The target was an EthD domain-containing protein from Actinomycetes, represented by this sequence: MTVKVVGLYGQPADPAGWERRYAEDHLPLAAAIPGLRAQRAAKVHGTADGSESPFYLVGELVFDDVDAVQAGMSSPEGQAAATNFAELAPPGSLLLVVEETFDRTF

The starting binder was an antibody Fv: VH: QVHLQQSGAELLRPGTSVKMSCKASGYTLTDYWMGWTKQRPGHGLEWIGDISLLYGLINYNEKFKGKATLTADKSSSTAYMQFSSLTSEDSAIYYCARSEKNTLQQPAFAYWGQGTSVTVSS VL: DIILTQDELSNPVTSGESVSISCRSSKSLQNLFAFDALNWFLQRPGQSPQLLIYLASKRASGVSDRFSGSGSGTDFTLEISRVKAEDVGVYYCQQALGSSLTFGGGTKLEIK

The site was largely nonpolar. It comprised a loop running from Ala89 through Pro90, Pro91 and Gly92 to Ser93, the strand residues Val5, Leu94, Leu95 and Val97, and a helical surface including Gln70, Met73, Gln79, Ala82 and Phe85. At the start, VH mainly covered the loop, while CDR-L1 lay against the strands and helices.

Residues are numbered sequentially along each chain; those marked VH or VL belong to the binder, and all others to the target. None of these binders was made or assayed, and all structures and binding effects are predictions.

## Candidate 1: VH K101T

With VH K101T, affinity for the target was predicted to fall. VH Lys101, in CDR-H3, had hydrogen-bonded to the backbone of Ala89 and rested against Pro90 and Pro91, whereas the threonine variant could not be placed reliably. In this arrangement, the shorter side chain probably could not reach the same partners.

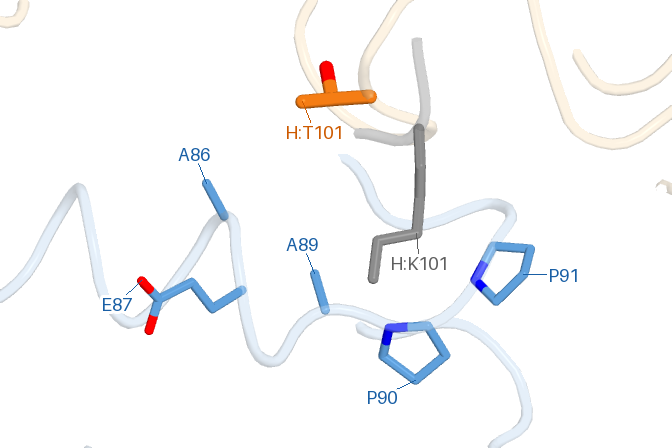
VH K101T, with the old side chain in gray, the new one in orange and target residues including Ala89, Pro90 and Pro91 in blue. Throughout, dashed lines are the polar contacts of just the one model drawn; the description keeps to bonds found in a majority of the models.

## Candidate 2: VH L104Y

In predicted binding, VH L104Y was neither a gain nor a loss. The CDR-H3 leucine had packed against Phe85, while tyrosine instead hydrogen-bonded to the backbone of Ala82. One contact apparently offset the other, and leucine was retained.

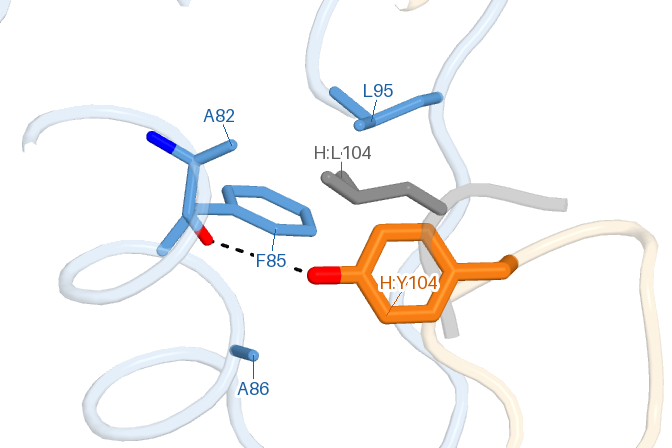
VH L104Y beside target Ala82, Phe85, Ala86 and Leu95.

## Candidate 3: VL L32A

The expected effect of VL L32A was weaker binding. This CDR-L1 leucine had covered Val97, and no dependable pose emerged with alanine. A methyl group was probably too small to bury that nonpolar strand residue.

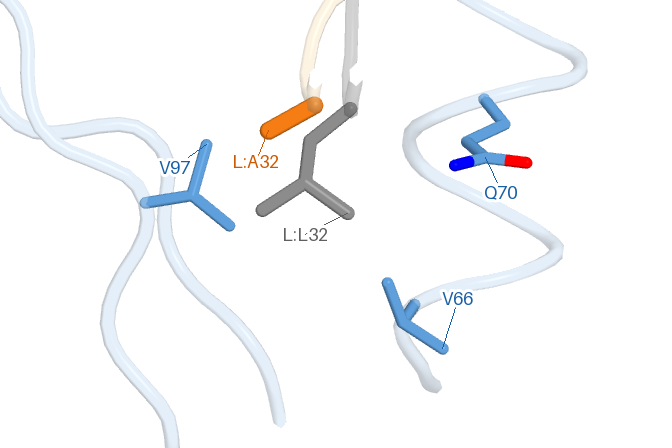
VL L32A beside target Val66, Gln70 and Val97.

## Candidate 4: VL L32W

When the binder carried VL L32W, its computed affinity held about steady. Tryptophan kept the Val97 contact and added Val66 and Gln70, but VH Leu104 lost touch with Phe85. The position seemed to tolerate extra bulk without profiting from it, and the swap was not kept.

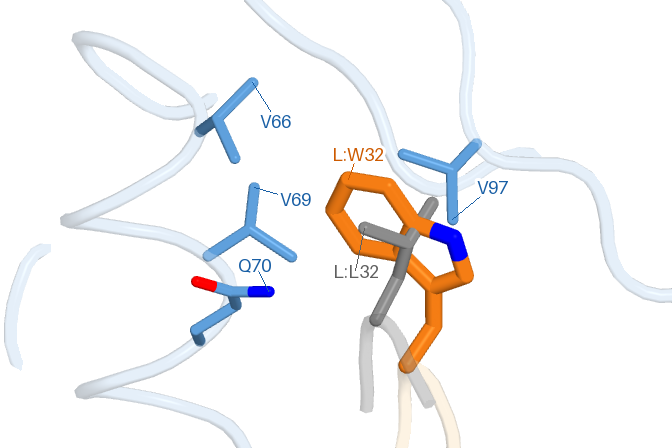
VL L32W with target Val66, Val69, Gln70 and Val97.

## Candidate 5: VH K101G

For modelled binding, VH K101G was a step backward from the best design so far. Glycine had no side chain to replace the lysine's bond to Ala89 or its contacts with the two prolines, and the complex became uncertain. Added flexibility in CDR-H3 may also have contributed.

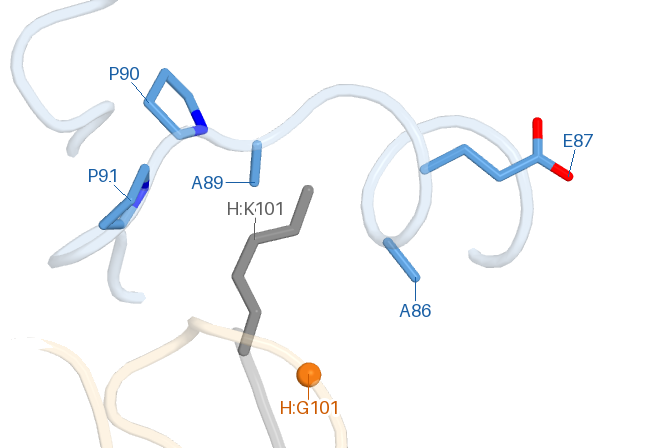
VH K101G near target Ala89, Pro90 and Pro91.

## Candidate 6: VL N31I

The predicted consequence of VL N31I was that binding weakened. VL Asn31, in CDR-L1, had hydrogen-bonded to Gln70 through its own backbone, and the variant had no well-defined placement. Since isoleucine has the same backbone groups, that contact alone did not explain the loss.

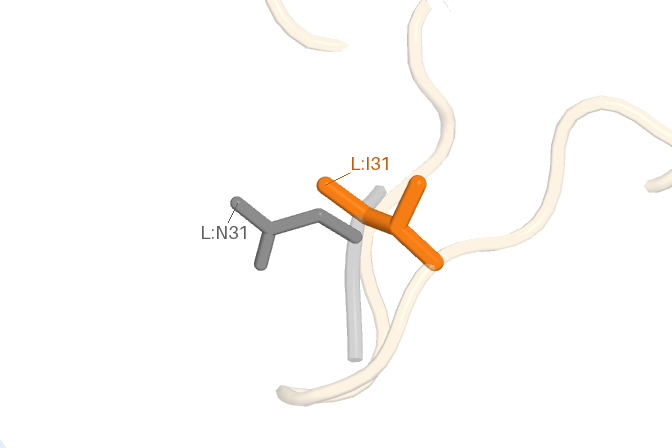
VL N31I, with no target residue near enough to be drawn.

## Candidate 7: VL F33P

A binder bearing VL F33P was expected to lose affinity. The CDR-L1 phenylalanine had nestled among Val5, Met73, Leu95 and Val97, a hydrophobic cluster well suited to an aromatic ring. Proline gave no trustworthy pose, plausibly because it both removed that ring and constrained the backbone.

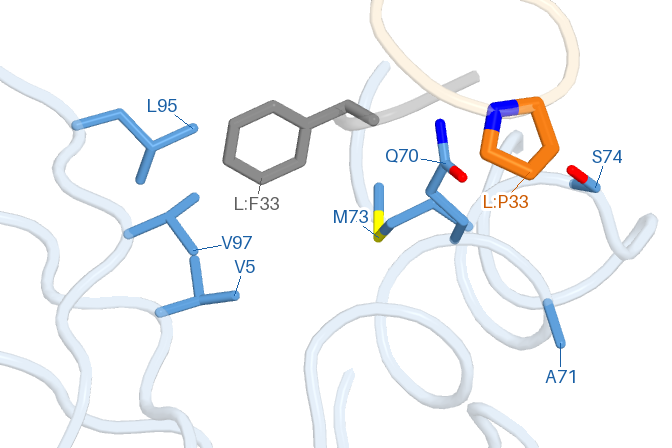
VL F33P laid onto the earlier design's pose, near target Val5, Met73, Leu95 and Val97.

## Candidate 8: VH N102Q

In terms of predicted binding, VH N102Q was an improvement, and it became the best design so far. The CDR-H3 asparagine had touched Ala89; glutamine lay against Ser93 instead, and neighbouring VH Lys101 gained a hydrogen bond to the backbone of Ala86. The extra methylene may have let CDR-H3 settle more favorably along the target loop while keeping its amide.

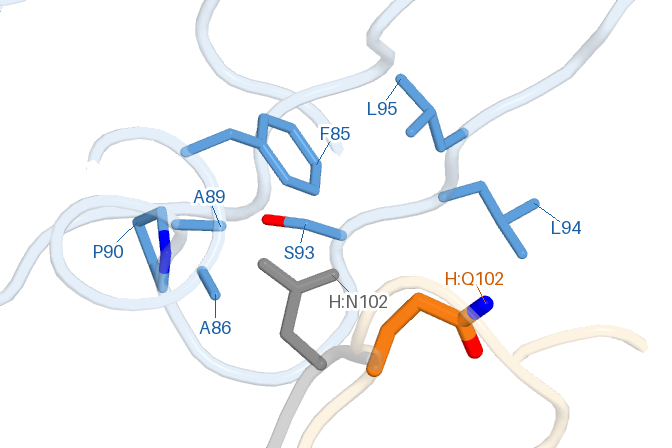
VH N102Q among target Phe85, Ala86, Ala89 and Ser93.

## Candidate 9: VH K101T

On this new background, the computed effect of VH K101T was much weaker binding. The lysine had by now bonded to the backbones of Ala86, Glu87 and Ala89, and with threonine the binding mode was unresolved. A long side chain ending in an ammonium group can serve several carbonyls at once, which a short hydroxyl presumably could not do here.

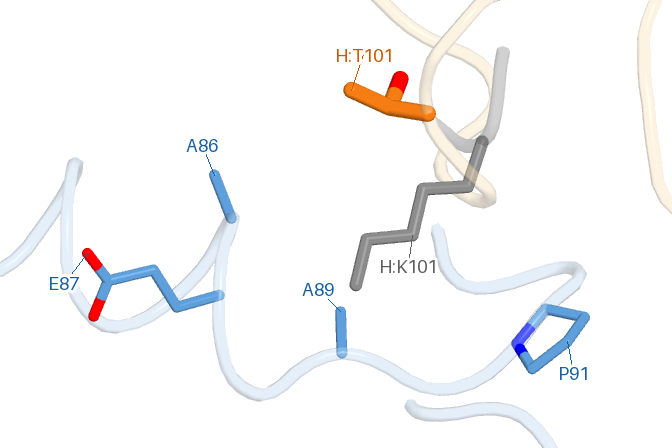
VH K101T beside target Ala86, Glu87, Ala89 and Pro91.

## Candidate 10: VH K101G

With VH K101G, modelled affinity again fell. The swap removed the side chain bonded to Ala86, Glu87 and Ala89, and no convincing complex was obtained. VH Gln102 evidently did not compensate for its absence.

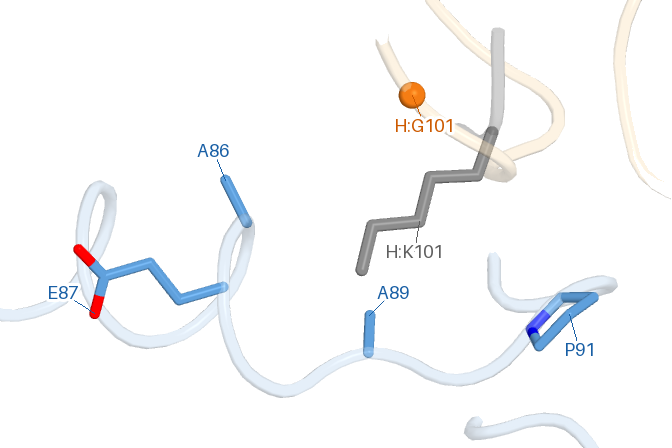
VH K101G beside target Ala86, Glu87, Ala89 and Pro91.

## Candidate 11: VL N31A

In predicted binding, VL N31A was a large step backward. The asparagine's link to Gln70 had still run through its backbone, and the alanine variant could not be positioned with confidence. Because both small and bulky nonpolar replacements fared poorly, the amide may have helped shape CDR-L1, although the contacts did not establish this.

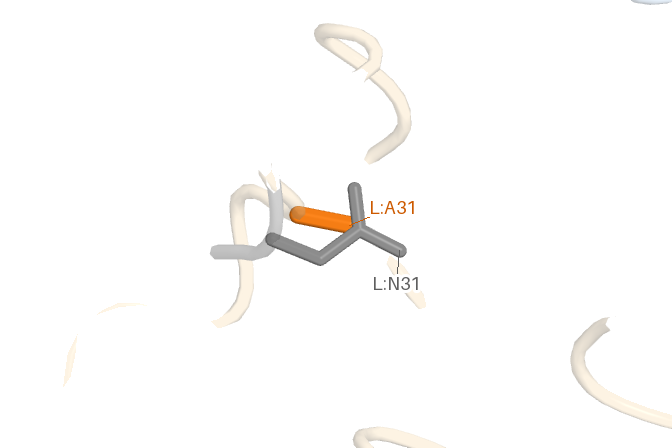
VL N31A, with no target residue within drawing range.

## Candidate 12: VL F35Q

The expected result of VL F35Q was weaker binding. This CDR-L1 phenylalanine had lain against helical Gln79 and Ala82, whereas glutamine left the pose in doubt. A flexible polar chain was probably a poor substitute for a flat ring on that surface.

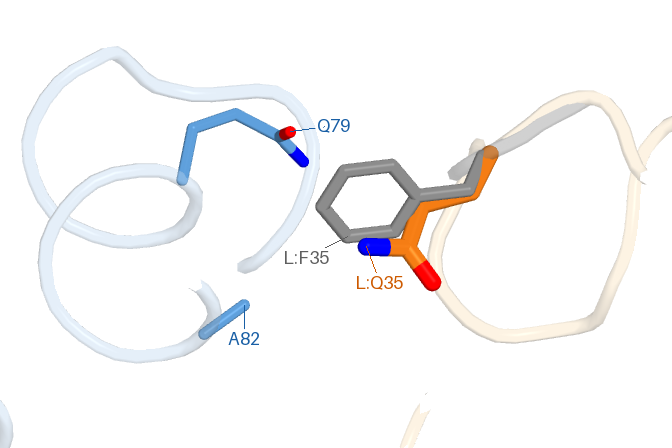
VL F35Q next to target Gln79 and Ala82.

## Candidate 13: VH D31L

When the binder carried VH D31L, its predicted affinity rose, and the swap joined VH N102Q in the best design so far. Both the old and new CDR-H1 residues contacted Pro91. The gain probably came from better-matched chemistry, since leucine can cover a proline ring without the cost of stripping water from a carboxylate.

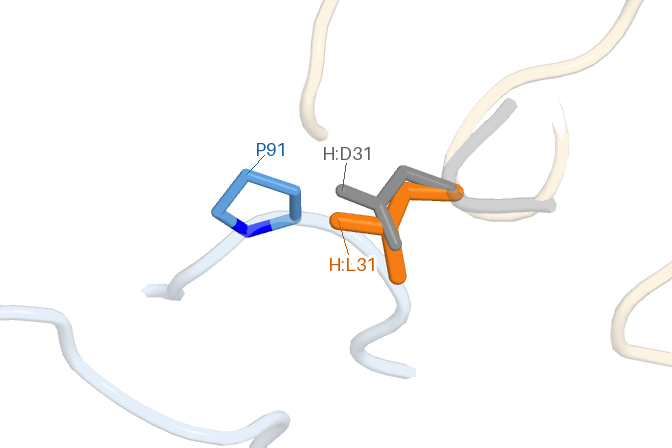
VH D31L next to target Pro91.

## Candidate 14: VL F35W

For computed binding, VL F35W was a setback. Tryptophan kept the contact with Ala82 but exchanged Gln79 for Met73, also hydrogen-bonding to its backbone, and VL Phe33 regained contact with Met73. However, VH Leu104 parted from Ala82, VL Ala34 left Met73, and VL Asn31 lost its bond to Gln70. The larger ring seemed to fit at its neighbours' expense.

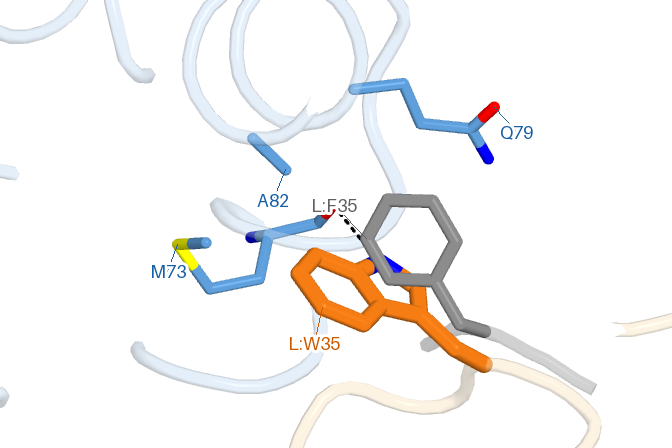
VL F35W with target Met73, Gln79 and Ala82.

## Candidate 15: VH L31I/Y32L

The modelled effect of VH L31I/Y32L was far weaker binding. Both original CDR-H1 residues had pressed against Pro91, but VH Ile31 only grazed it and VH Leu32 scarcely reached Gly92. VH Lys101 lost its bonds to Glu87 and Ala89, and VH Leu104 its contact with Ala82. New contacts from VH Gln105 to Leu95 and from VL Phe33 to Met73 and Gln79 did not compensate. Uncovering Pro91 may have loosened the hold on the loop, though neither swap could be blamed separately.

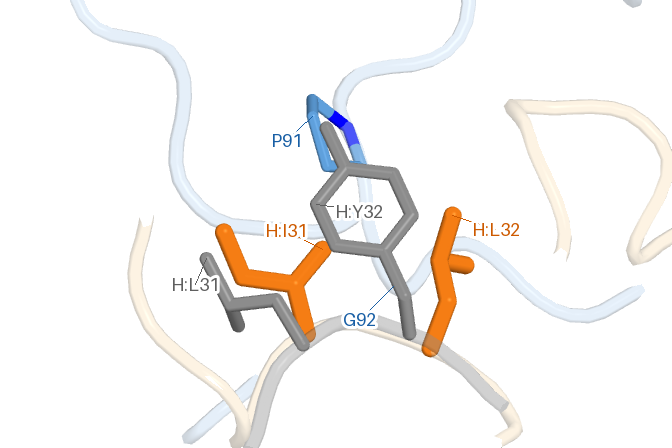
VH L31I/Y32L beside target Pro91 and Gly92.

## Candidate 16: VH K101T

With VH K101T added to the best design so far, affinity was predicted to fall sharply. The lysine had been bonded to the backbones of Glu87 and Ala89, and threonine again yielded no reliable placement. This binding arrangement apparently still depended on the lysine's reach.

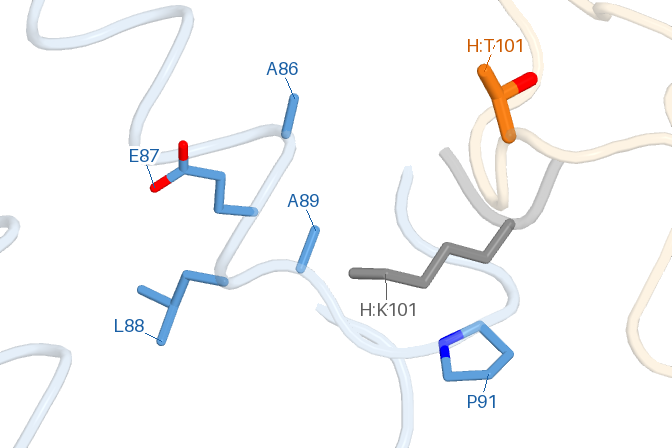
VH K101T near target Ala86, Glu87, Leu88 and Ala89.

## Candidate 17: VH S52F/K101T

In terms of predicted binding, VH S52F/K101T improved on the best design so far, and both swaps were kept. VH Ser52, in CDR-H2, had made no steady contact, whereas phenylalanine lay on Gly92. VH Thr101 rested against Ala86 in place of the lysine's bonds to Glu87 and Ala89.

The pose shifted. VH Leu54 moved from Gly92 to Pro91, which VH Gln102 also reached and VH Tyr32 left, while VH Tyr55 gained Pro54 and lost its bond to Ser93. Because VH K101T alone had fared badly on the same background, the rescue was attributable to VH S52F, perhaps because glycine leaves the backbone open to a flat ring. Whether phenylalanine would do as well alongside lysine was not examined.

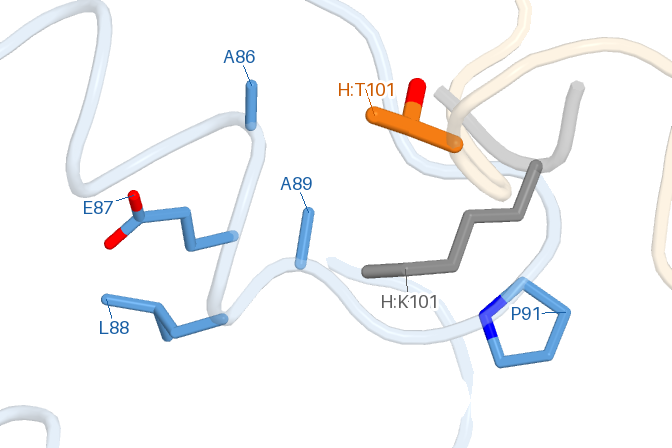
VH K101T with target Ala86, Glu87, Ala89 and Pro91.

## The resulting design and the preferences of the site

The best design overall carried VH D31L/S52F/K101T/N102Q and was predicted to bind far better than the start, with moderate confidence in its modelled interface. Its sequence was: VH: QVHLQQSGAELLRPGTSVKMSCKASGYTLTLYWMGWTKQRPGHGLEWIGDIFLLYGLINYNEKFKGKATLTADKSSSTAYMQFSSLTSEDSAIYYCARSETQTLQQPAFAYWGQGTSVTVSS VL: DIILTQDELSNPVTSGESVSISCRSSKSLQNLFAFDALNWFLQRPGQSPQLLIYLASKRASGVSDRFSGSGSGTDFTLEISRVKAEDVGVYYCQQALGSSLTFGGGTKLEIK

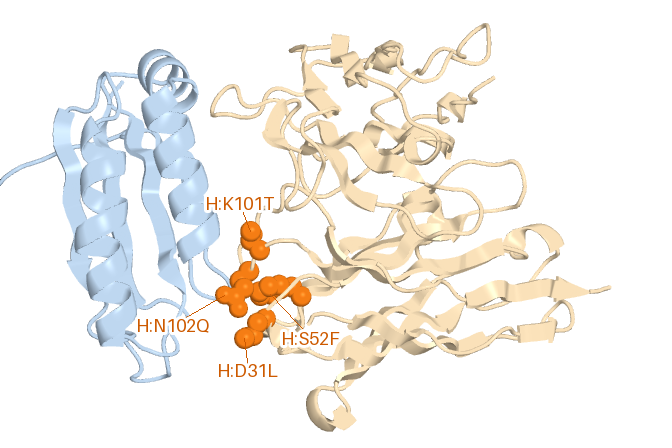
The whole final complex, with the target in pale blue, the binder in pale orange and side chains differing from the start as orange spheres.

The predictions favored nonpolar cover over Pro91 and Gly92, supplied by leucines at VH 31 and 54 and aromatic rings at VH 52 and 55. Glutamine was preferred to asparagine at VH 102, within a CDR-H3 stretch that hydrogen-bonded to the backbones of Gly92, Ser93 and Leu95. In VL, they favored asparagine at 31, a sizeable hydrophobic residue at 32 over Val97, phenylalanine at 33 in the hydrophobic cluster, and phenylalanine at 35 against the helical surface.

They disfavored nonpolar replacements for VL Asn31, alanine at VL 32, proline at VL 33, glutamine or tryptophan at VL 35, and the pair VH L31I/Y32L. Shortening VH Lys101 on its own was consistently unfavorable; threonine was accepted there only when VH Phe52 provided another hold on the target loop.